Researcher: The target is 4a-hydroxytetrahydrobiopterin dehydratase from Enterovirga.

Target sequence: MTRLTDDAIEAALVRLPGWHRDGEAIVRIVALKGFMRPLLLANAIGHLADQADHHPELTVAWGSLTIRLWTHVAGGLTQRDFDLAERIDRIVDVPR

Starting binder sequence: GEEERARKTIEKAKKLVDKLVESKKIPGFSDEDLEEWIRFTLAVVIEHDGLPNLTLEVETFRDENGRRRVRVTFIYKGEKVDVKEAELN

A model of the two together, with the target as the first chain:
């Protein structure tokens, strides 16, 4: 499991416009009304993460869900983080 | 092909809508919360089945008889291809 170079990270983020780099991780903040809707999204992402055997840090707050991804054993970002972020986006970006 | 897989996933999803409507009995669960739960849950199903060209829309509404209903519209490659409705209690 190989840490990506800074150039590879920047290239991958071009395809993930809702995500930004924060040090050793990538982050997406999803705005959703109230507390229950962020919590429901966290539940769906949790199911996806268990299937992928790769888990984000999730912070549920009034009005938002923050999704933070990195690869713990690599101490930084790997392709697994970007692969899961793409899948998360397909759940998050279902039309309303 | 992908179209056949999409049809099978849609049929699975339509059956799942009935089960998800039953979960609305959770105290404090609004119609809008149900919309998001159906939306996110079905999106996970679609993602697991590898169907990036299949998406959906969810809405709750009252019909002409005042009954509360949910409608899920399935969209494949930008075109509406199926609809599932269920009555809410």
């Amino acid at each position: 499991m190989t840490r990506l170079t800074d150039d590879a990270i920047e290239a991958a983020l071009v395809r993930l416009p809702g995500w930004h780099r924060d040090g050793e991780a990538i982050v997406r903040i999803v705005a959703l009304k109230g507390f229950m809707r962020p919590l429901l999204l966290a539940n769906a992402i949790g199911h996806l993460a268990d299937q992928a055997d790769h888990h984000p840090e999730l912070t549920v707050a009034w009005g938002s869900l923050t999704i933070r991804l990195w690869t713990h054993v690599a101490g930084g970002l790997t392709q697994r983080d970007f692969d899961l972020a793409e899948r998360i986006d397909r759940i998050v970006d279902v039309p309303r | 092909g992908e179209e056949e897989r999409a049809r099978k996933t849609i049929e699975k999803a339509k059956k799942l809508v009935d089960k998800l409507v039953e979960s609305k009995k959770i105290p404090g669960f609004s119609d809008e919360d149900l919309e998001e739960w159906i939306r996110f849950t079905l999106a996970v199903v679609i993602e697991h089945d590898g169907l990036p060209n299949l998406t959906l829309e969810v809405e709750t509404f009252r019909d002409e008889n005042g009954r509360r209903r949910v409608r899920v519209t399935f969209i494949y490659k930008g075109e509406k291809v199926d609809v599932k409705e269920a009555e809410l209690n």

Modeller: All structures and outcomes here are computed predictions, and none has been measured in an experiment.

Researcher: What happens when binder Glu36, in helix 2, changes to Arg?

Modeller: The mutation is predicted to be very harmful. Glu36 lies against target Arg37 and forms a salt bridge with target Arg96. With Arg there, the binder cannot be placed reliably, plausibly because the positive charges repel. The starting design remains the running best.

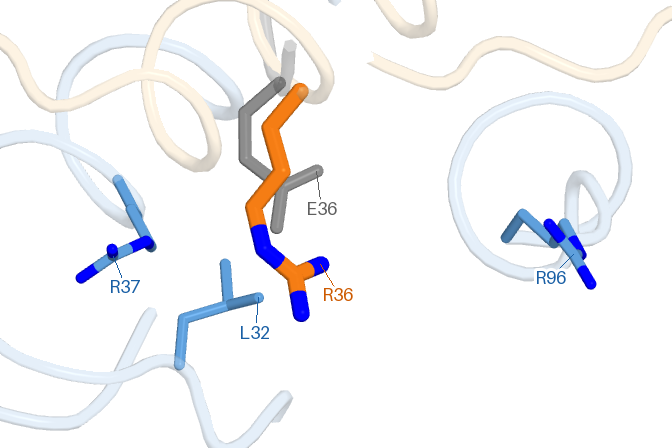
Binder Glu36 to Arg, with the old side chain gray, the new one orange, and target Leu32, Arg37 and Arg96 blue. The close-ups each come from a single predicted structure, whose polar contacts are dashed; the text goes by what most predictions agree on, which may be fewer bonds.

Researcher: And Asp33 to Trp, in the same helix?

Modeller: The predicted effect is strongly negative. Asp33 touches target Met36 and pairs with target Arg37. Trp replaces that charge with a bulky ring, which may explain why no dependable binding pose emerges. Asp33 stays.

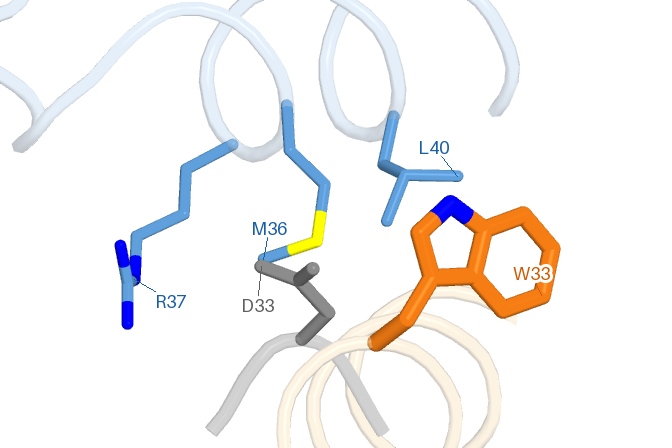
Binder Asp33 to Trp, near target Met36, Arg37 and Leu40.

Researcher: What about Leu20 to Ser together with Glu36 to Tyr?

Modeller: This pair is predicted to be helpful, and the design becomes the running best. Tyr36 gives up the salt bridge to target Arg96 but keeps contact with Arg37 and reaches Leu32. An aromatic ring can lie against both arginine and leucine, which may outweigh that loss. Binder Val44 and Leu56 also lose contact with target Ile91 and Val94, respectively. Position 20, in helix 1, has no lasting target contact either way, but the mutations come together, so neither gets sole credit.

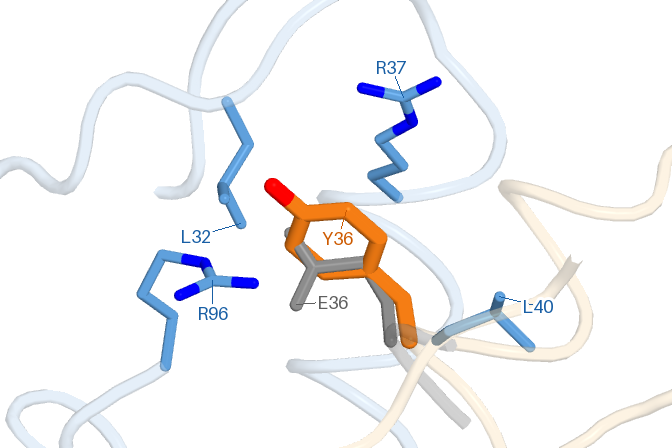
Binder Glu36 to Tyr, with target Leu32, Arg37, Leu40 and Arg96.

Researcher: How does Ala13 to Leu, in helix 1, fare?

Modeller: Its predicted effect is positive, so Leu13 joins the running best. Neither side chain consistently touches the target. Elsewhere, binder Glu32 gains contact with target Arg37, while binder Trp37 leaves target Asn43. Leu might improve the binder's internal packing, but the contacts give no clear explanation.

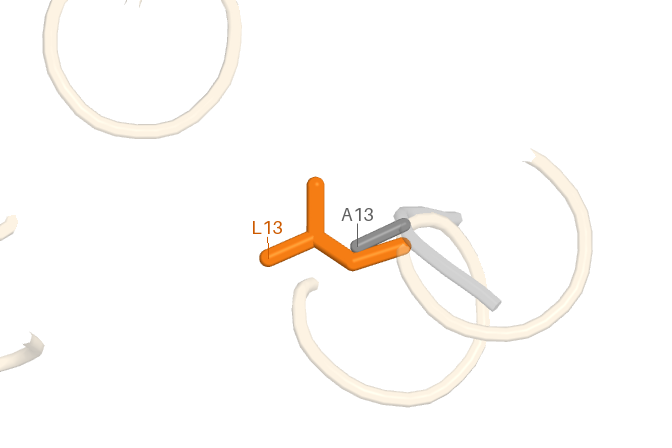
Binder Ala13 to Leu, with no target residue close enough to draw.

Researcher: Suppose we combine Phe29 to Val with Ala43 to Trp?

Modeller: That is predicted to be highly harmful, and neither is kept. Phe29, in a loop, only grazes target Met36 and Leu40, while Ala43, in helix 2, sits against target Ile91. The mutated binder has no trustworthy pose. Trp may be too large for that spot, though Val29 could contribute too.

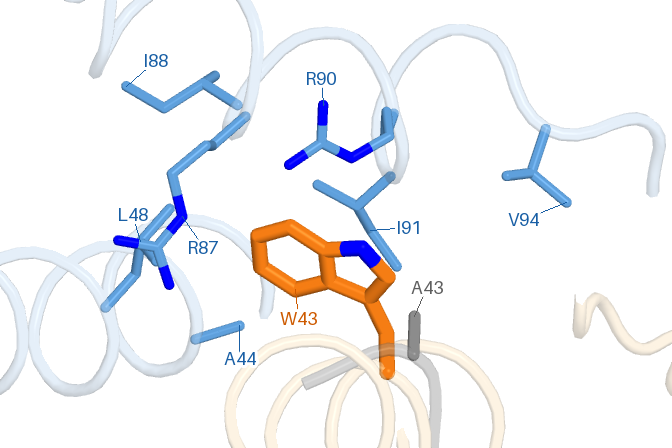
Binder Ala43 to Trp, among target residues including Arg87, Arg90, Ile91 and Val94.

Researcher: And Phe29 to Tyr alone?

Modeller: The predicted effect is negative, so Phe29 stays. Tyr makes fuller contact with target Met36 and Leu40 than Phe does, so more contact is not necessarily better. Its polar hydroxyl may be poorly suited to those nonpolar side chains.

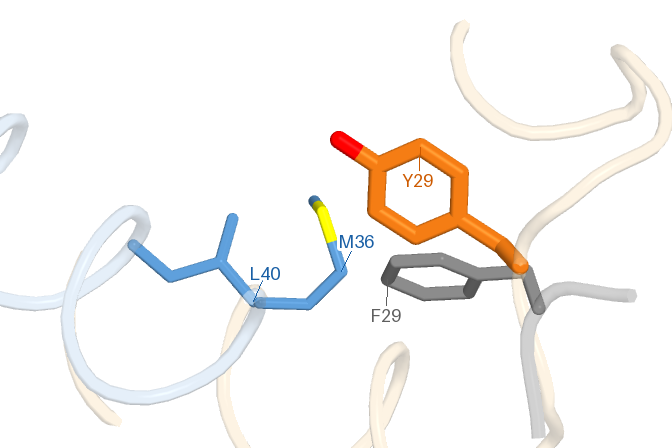
Binder Phe29 to Tyr, beside target Met36 and Leu40.

Researcher: What do Phe40 to Met and Glu47 to Asp do in helix 2?

Modeller: Together they are predicted to be harmful, and both are dropped. Phe40 covers target Leu40 and Leu41, whereas Met keeps Leu41 and trades Leu40 for Ala44 and Ile91. Glu47 forms salt bridges with target Arg87 and Arg90, but the shorter Asp pairs only with Arg87. Losing either the ring or the longer reach could be responsible.

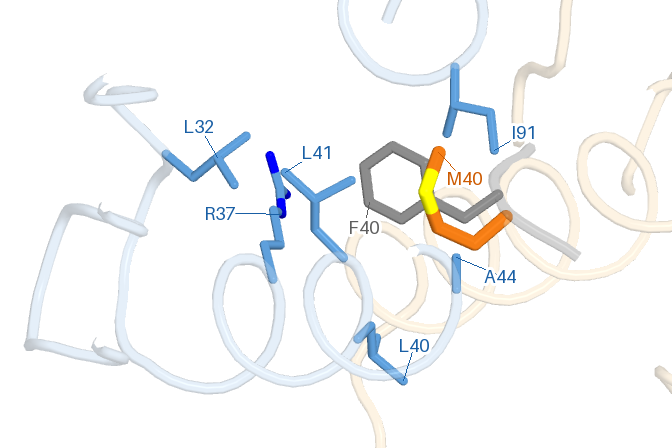
Binder Phe40 to Met, with target residues including Leu40, Leu41, Ala44 and Ile91.

Researcher: Next, Val44 to Leu, in that same helix?

Modeller: It is predicted to be harmless, with no clear gain, so the running best keeps Val. Val44 rests on target Ala44, while Leu reaches target His47, Leu48 and Ile91 instead. This patch seems to accept either nonpolar side chain.

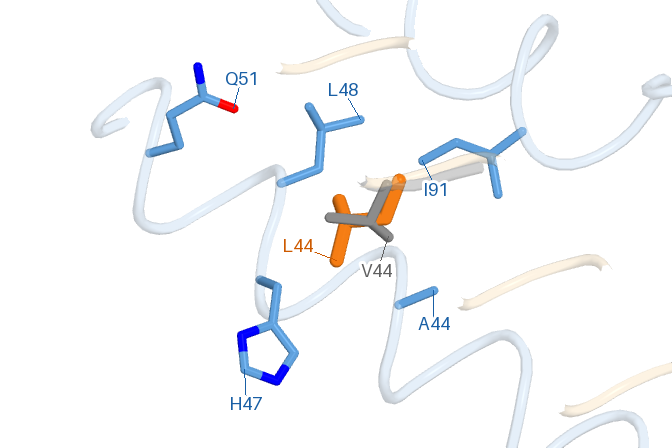
Binder Val44 to Leu, with target Ala44, His47, Leu48, Gln51 and Ile91.

Researcher: What about His48 to Val, further along?

Modeller: Here the predicted effect is positive, and Val48 enters the running best. Both side chains touch target Gln51, so the contacts do not explain the gain. A compact nonpolar group may simply fit this spot more easily.

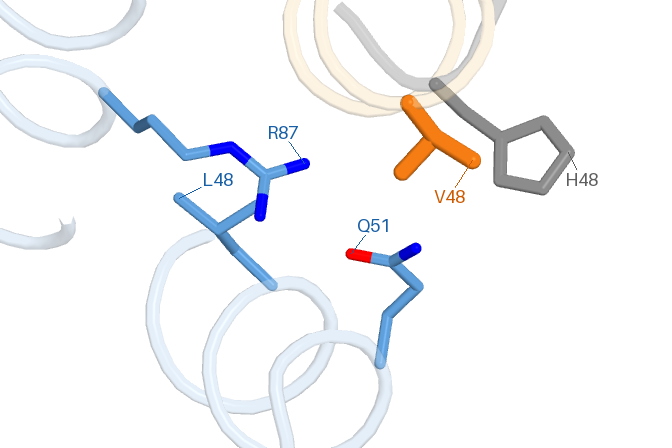
Binder His48 to Val, near target Leu48, Gln51 and Arg87.

Researcher: And Arg5 to Lys with Tyr36 to Asp?

Modeller: The combination is predicted to be harmful and is not kept. Position 5, in helix 1, has no stable target contact with either residue. Asp36 forms salt bridges with target Arg37 and Arg96 but loses the contact Tyr makes with Leu32. This suggests that the ring's packing is worth more than charge pairing, although Lys5 could play a part.

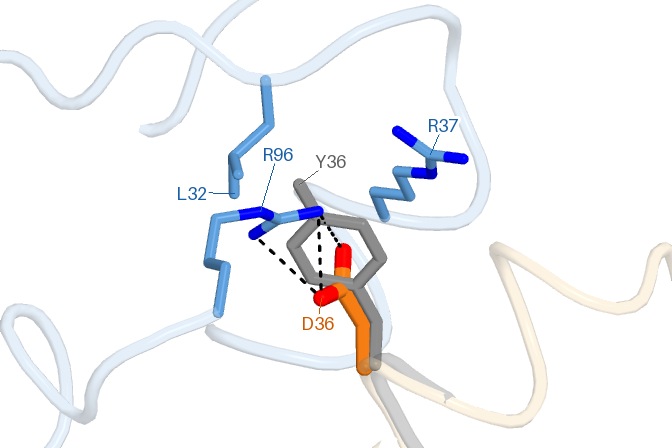
Binder Tyr36 to Asp, with target Leu32, Arg37 and Arg96.

Researcher: How about Asp33 to Tyr plus Arg39 to Lys, both in helix 2?

Modeller: Their predicted effect is sharply negative, so the running best stands. Tyr33 touches target Met36 but forfeits the salt bridge to Arg37. Lys39 touches target Val94, yet loses Arg39's hydrogen bond to that residue's backbone and its packing against Arg96, whose like charge remains close. Binder Tyr36 also slips off target Leu32. The earlier Trp33 result makes losing Asp33 a likely contributor.

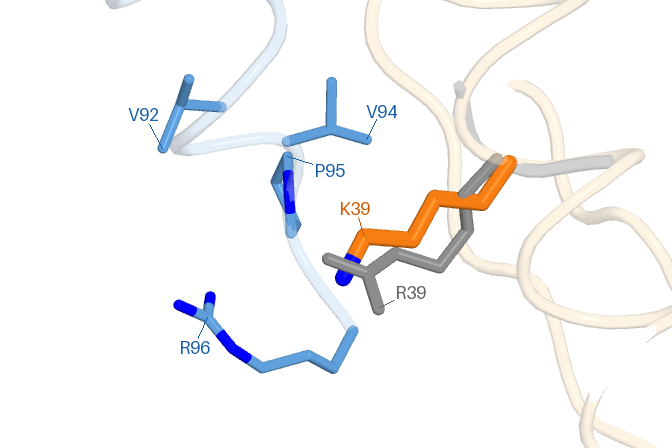
Binder Arg39 to Lys, beside target Val92, Val94, Pro95 and Arg96.

Researcher: What does Phe40 to Thr do by itself?

Modeller: Thr is predicted to be harmful, and Phe is retained. In the running best, Phe40 spans target Leu32, Leu40 and Leu41, while Thr only brushes Leu41, Ala44 and Ile91. A small, partly polar side chain probably leaves this hydrophobic patch underfilled.

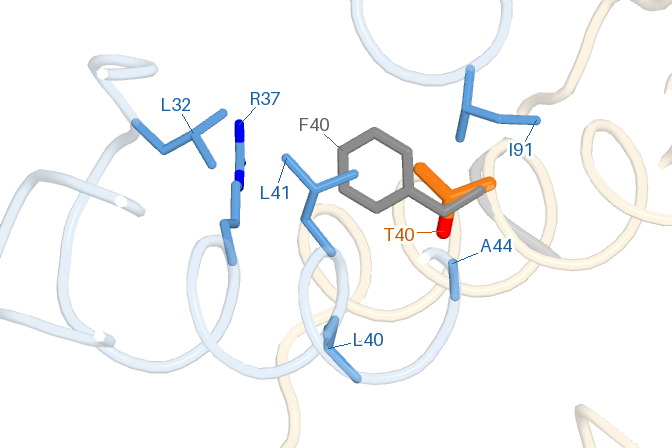
Binder Phe40 to Thr, with target residues including Leu32, Leu40 and Leu41.

Researcher: And Arg67 to Lys, in strand 2?

Modeller: The predicted effect is neutral, leaving the running best unchanged. The mutation preserves the charge, and neither residue stays in contact with the target.

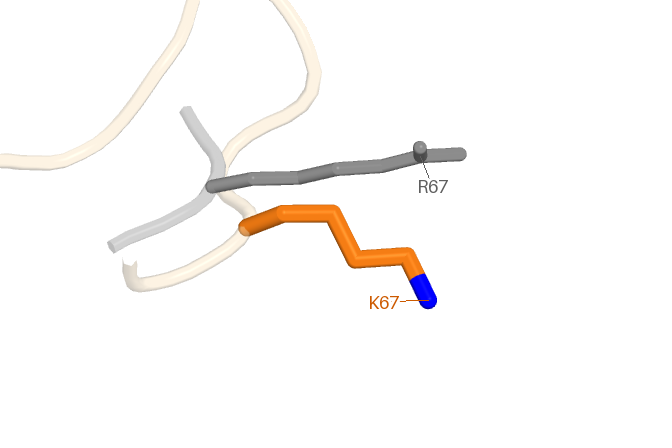
Binder Arg67 to Lys, with no target residue near enough to show.

Researcher: Suppose Glu32 to Ile, in helix 2, accompanies Tyr36 to Val?

Modeller: That design's mutations are predicted to be very harmful, and neither carries forward. Glu32 forms a salt bridge with target Arg37, which Ile hardly reaches. Val36 touches target Arg37 and Leu40 but misses Leu32, and binder Phe40 loses target Leu40. Both new residues branch close to the backbone, which may also make the helix less stable.

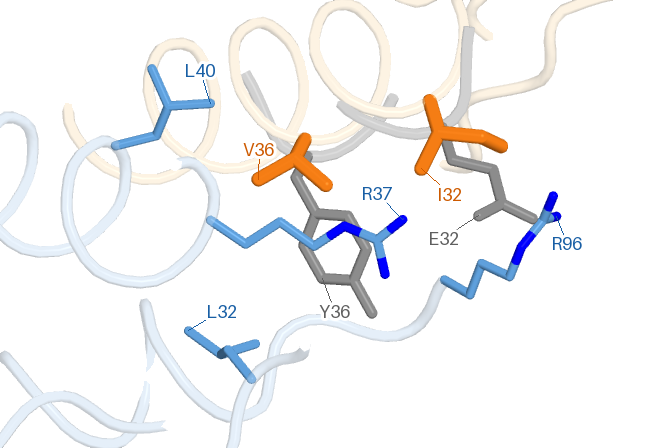
Binder Tyr36 to Val and Glu32 to Ile, with target Leu32, Arg37, Leu40 and Arg96.

Researcher: What about Lys24 to Arg with Val44 to Ser?

Modeller: The predicted effect is negative, so both are left out. Lys24, in helix 1, skims target Leu40, while Arg makes no regular contact. Ser44 keeps target Ala44, adds Ile91 and hydrogen bonds to His47. Burying a hydroxyl where Val and Leu both fit may cost more than that bond returns, though Arg24 may share the blame.

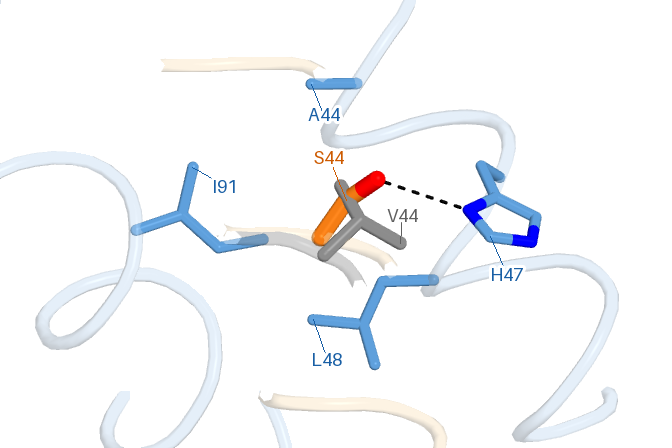
Binder Val44 to Ser, with target Ala44, His47, Leu48 and Ile91.

Researcher: And Ala43 to Trp paired with Val58 to Lys?

Modeller: These are predicted to be severely harmful, and the running best holds. Trp43 lands on target Val94 instead of Ile91, and Lys58, in strand 1, loses Val's faint contact with target Arg96. Both designs with Trp43 fare badly, suggesting limited room there, but each includes another mutation.

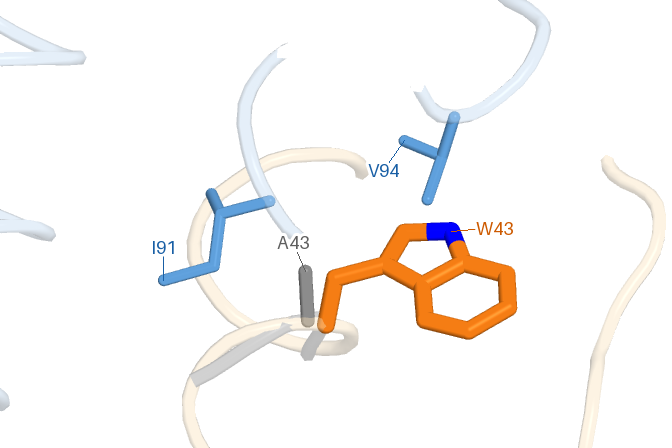
Binder Ala43 to Trp, beside target Ile91 and Val94.

Researcher: How does Glu32 to Leu fare?

Modeller: It has a negative predicted effect, so Glu stays. Leu still lies against target Arg37 but cannot form the salt bridge. As Leu suits helices well, the missing charge is the likelier cause.

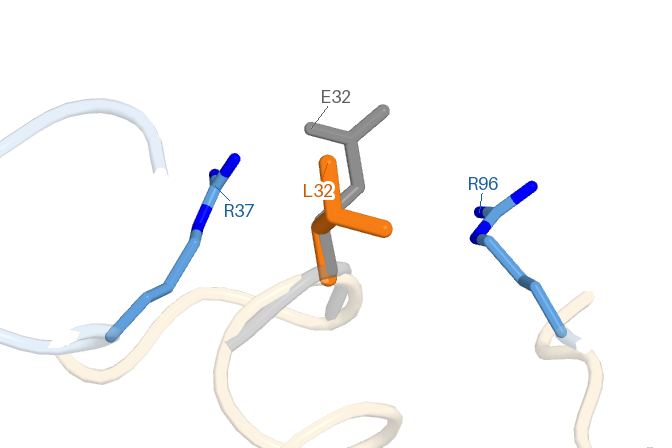
Binder Glu32 to Leu, near target Arg37 and Arg96.

Researcher: What about Trp37 to Tyr, in helix 2, with Arg67 to Lys?

Modeller: The pair is predicted to be helpful, and both enter the running best. At this stage Trp37 touches target Leu40 and Asn43, while Tyr keeps only Leu40. Binder Arg39 gains contact with target Val94, and position 67 still makes no steady contact. Since Lys67 alone is neutral, Tyr37 probably supplies the gain, perhaps because its smaller ring fits more easily.

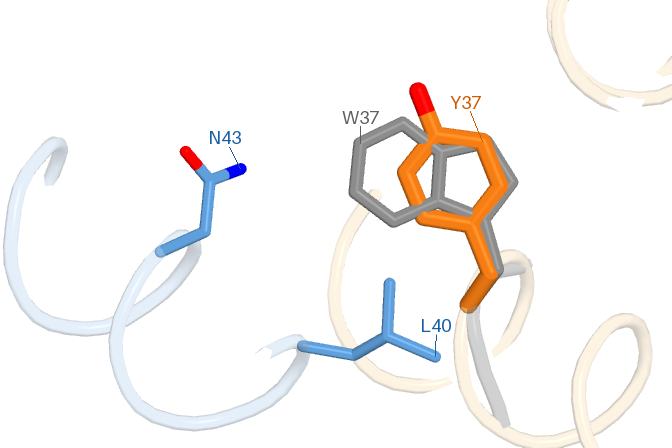
Binder Trp37 to Tyr, with target Leu40 and Asn43.

Researcher: Which design is best overall?

Modeller: That last one, which is predicted to be far better than the start and has a confidently modelled interface. It carries Ala13 to Leu, Leu20 to Ser, Glu36 to Tyr, Trp37 to Tyr, His48 to Val and Arg67 to Lys.

Final binder sequence: GEEERARKTIEKLKKLVDKSVESKKIPGFSDEDLEYYIRFTLAVVIEVDGLPNLTLEVETFRDENGKRRVRVTFIYKGEKVDVKEAELN

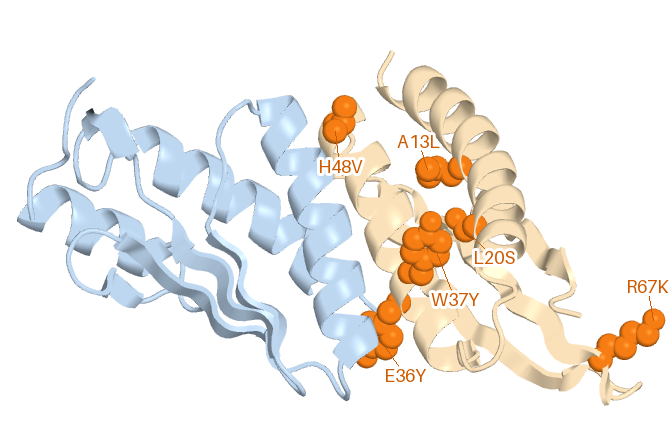
The final complex, with the target pale blue, the binder pale orange and side chains that differ from the start as orange spheres.

Researcher: So what does this target want from a binder?

Modeller: The predictions favor a helix with an aromatic center and acidic flanks. Binder Phe40 covers target Leu32, Leu40 and Leu41, and binder Tyr37 and Phe29 also meet Leu40. Binder Tyr36 lies against target Leu32 and Arg37 and, in the final design, hydrogen bonds to Arg96, where binder Arg39 also rests. Modest nonpolar side chains suit the next stretch: binder Ala43 on target Ile91, Val or Leu at 44, and Val48 by target Gln51.

The favored acids are binder Asp33 and Glu32 near target Arg37, although Glu32 makes no steady contact in the final model, and binder Glu47 reaching target Arg87 and Arg90. The predictions argue against removing the charge at binder position 32 or 33, or placing Arg at 36, Thr at 40 or Tyr at 29. Less certainly, because the evidence comes from paired mutations, they also disfavor small residues at 36, bulk at 43, a polar group at 44 and a shorter acid at 47.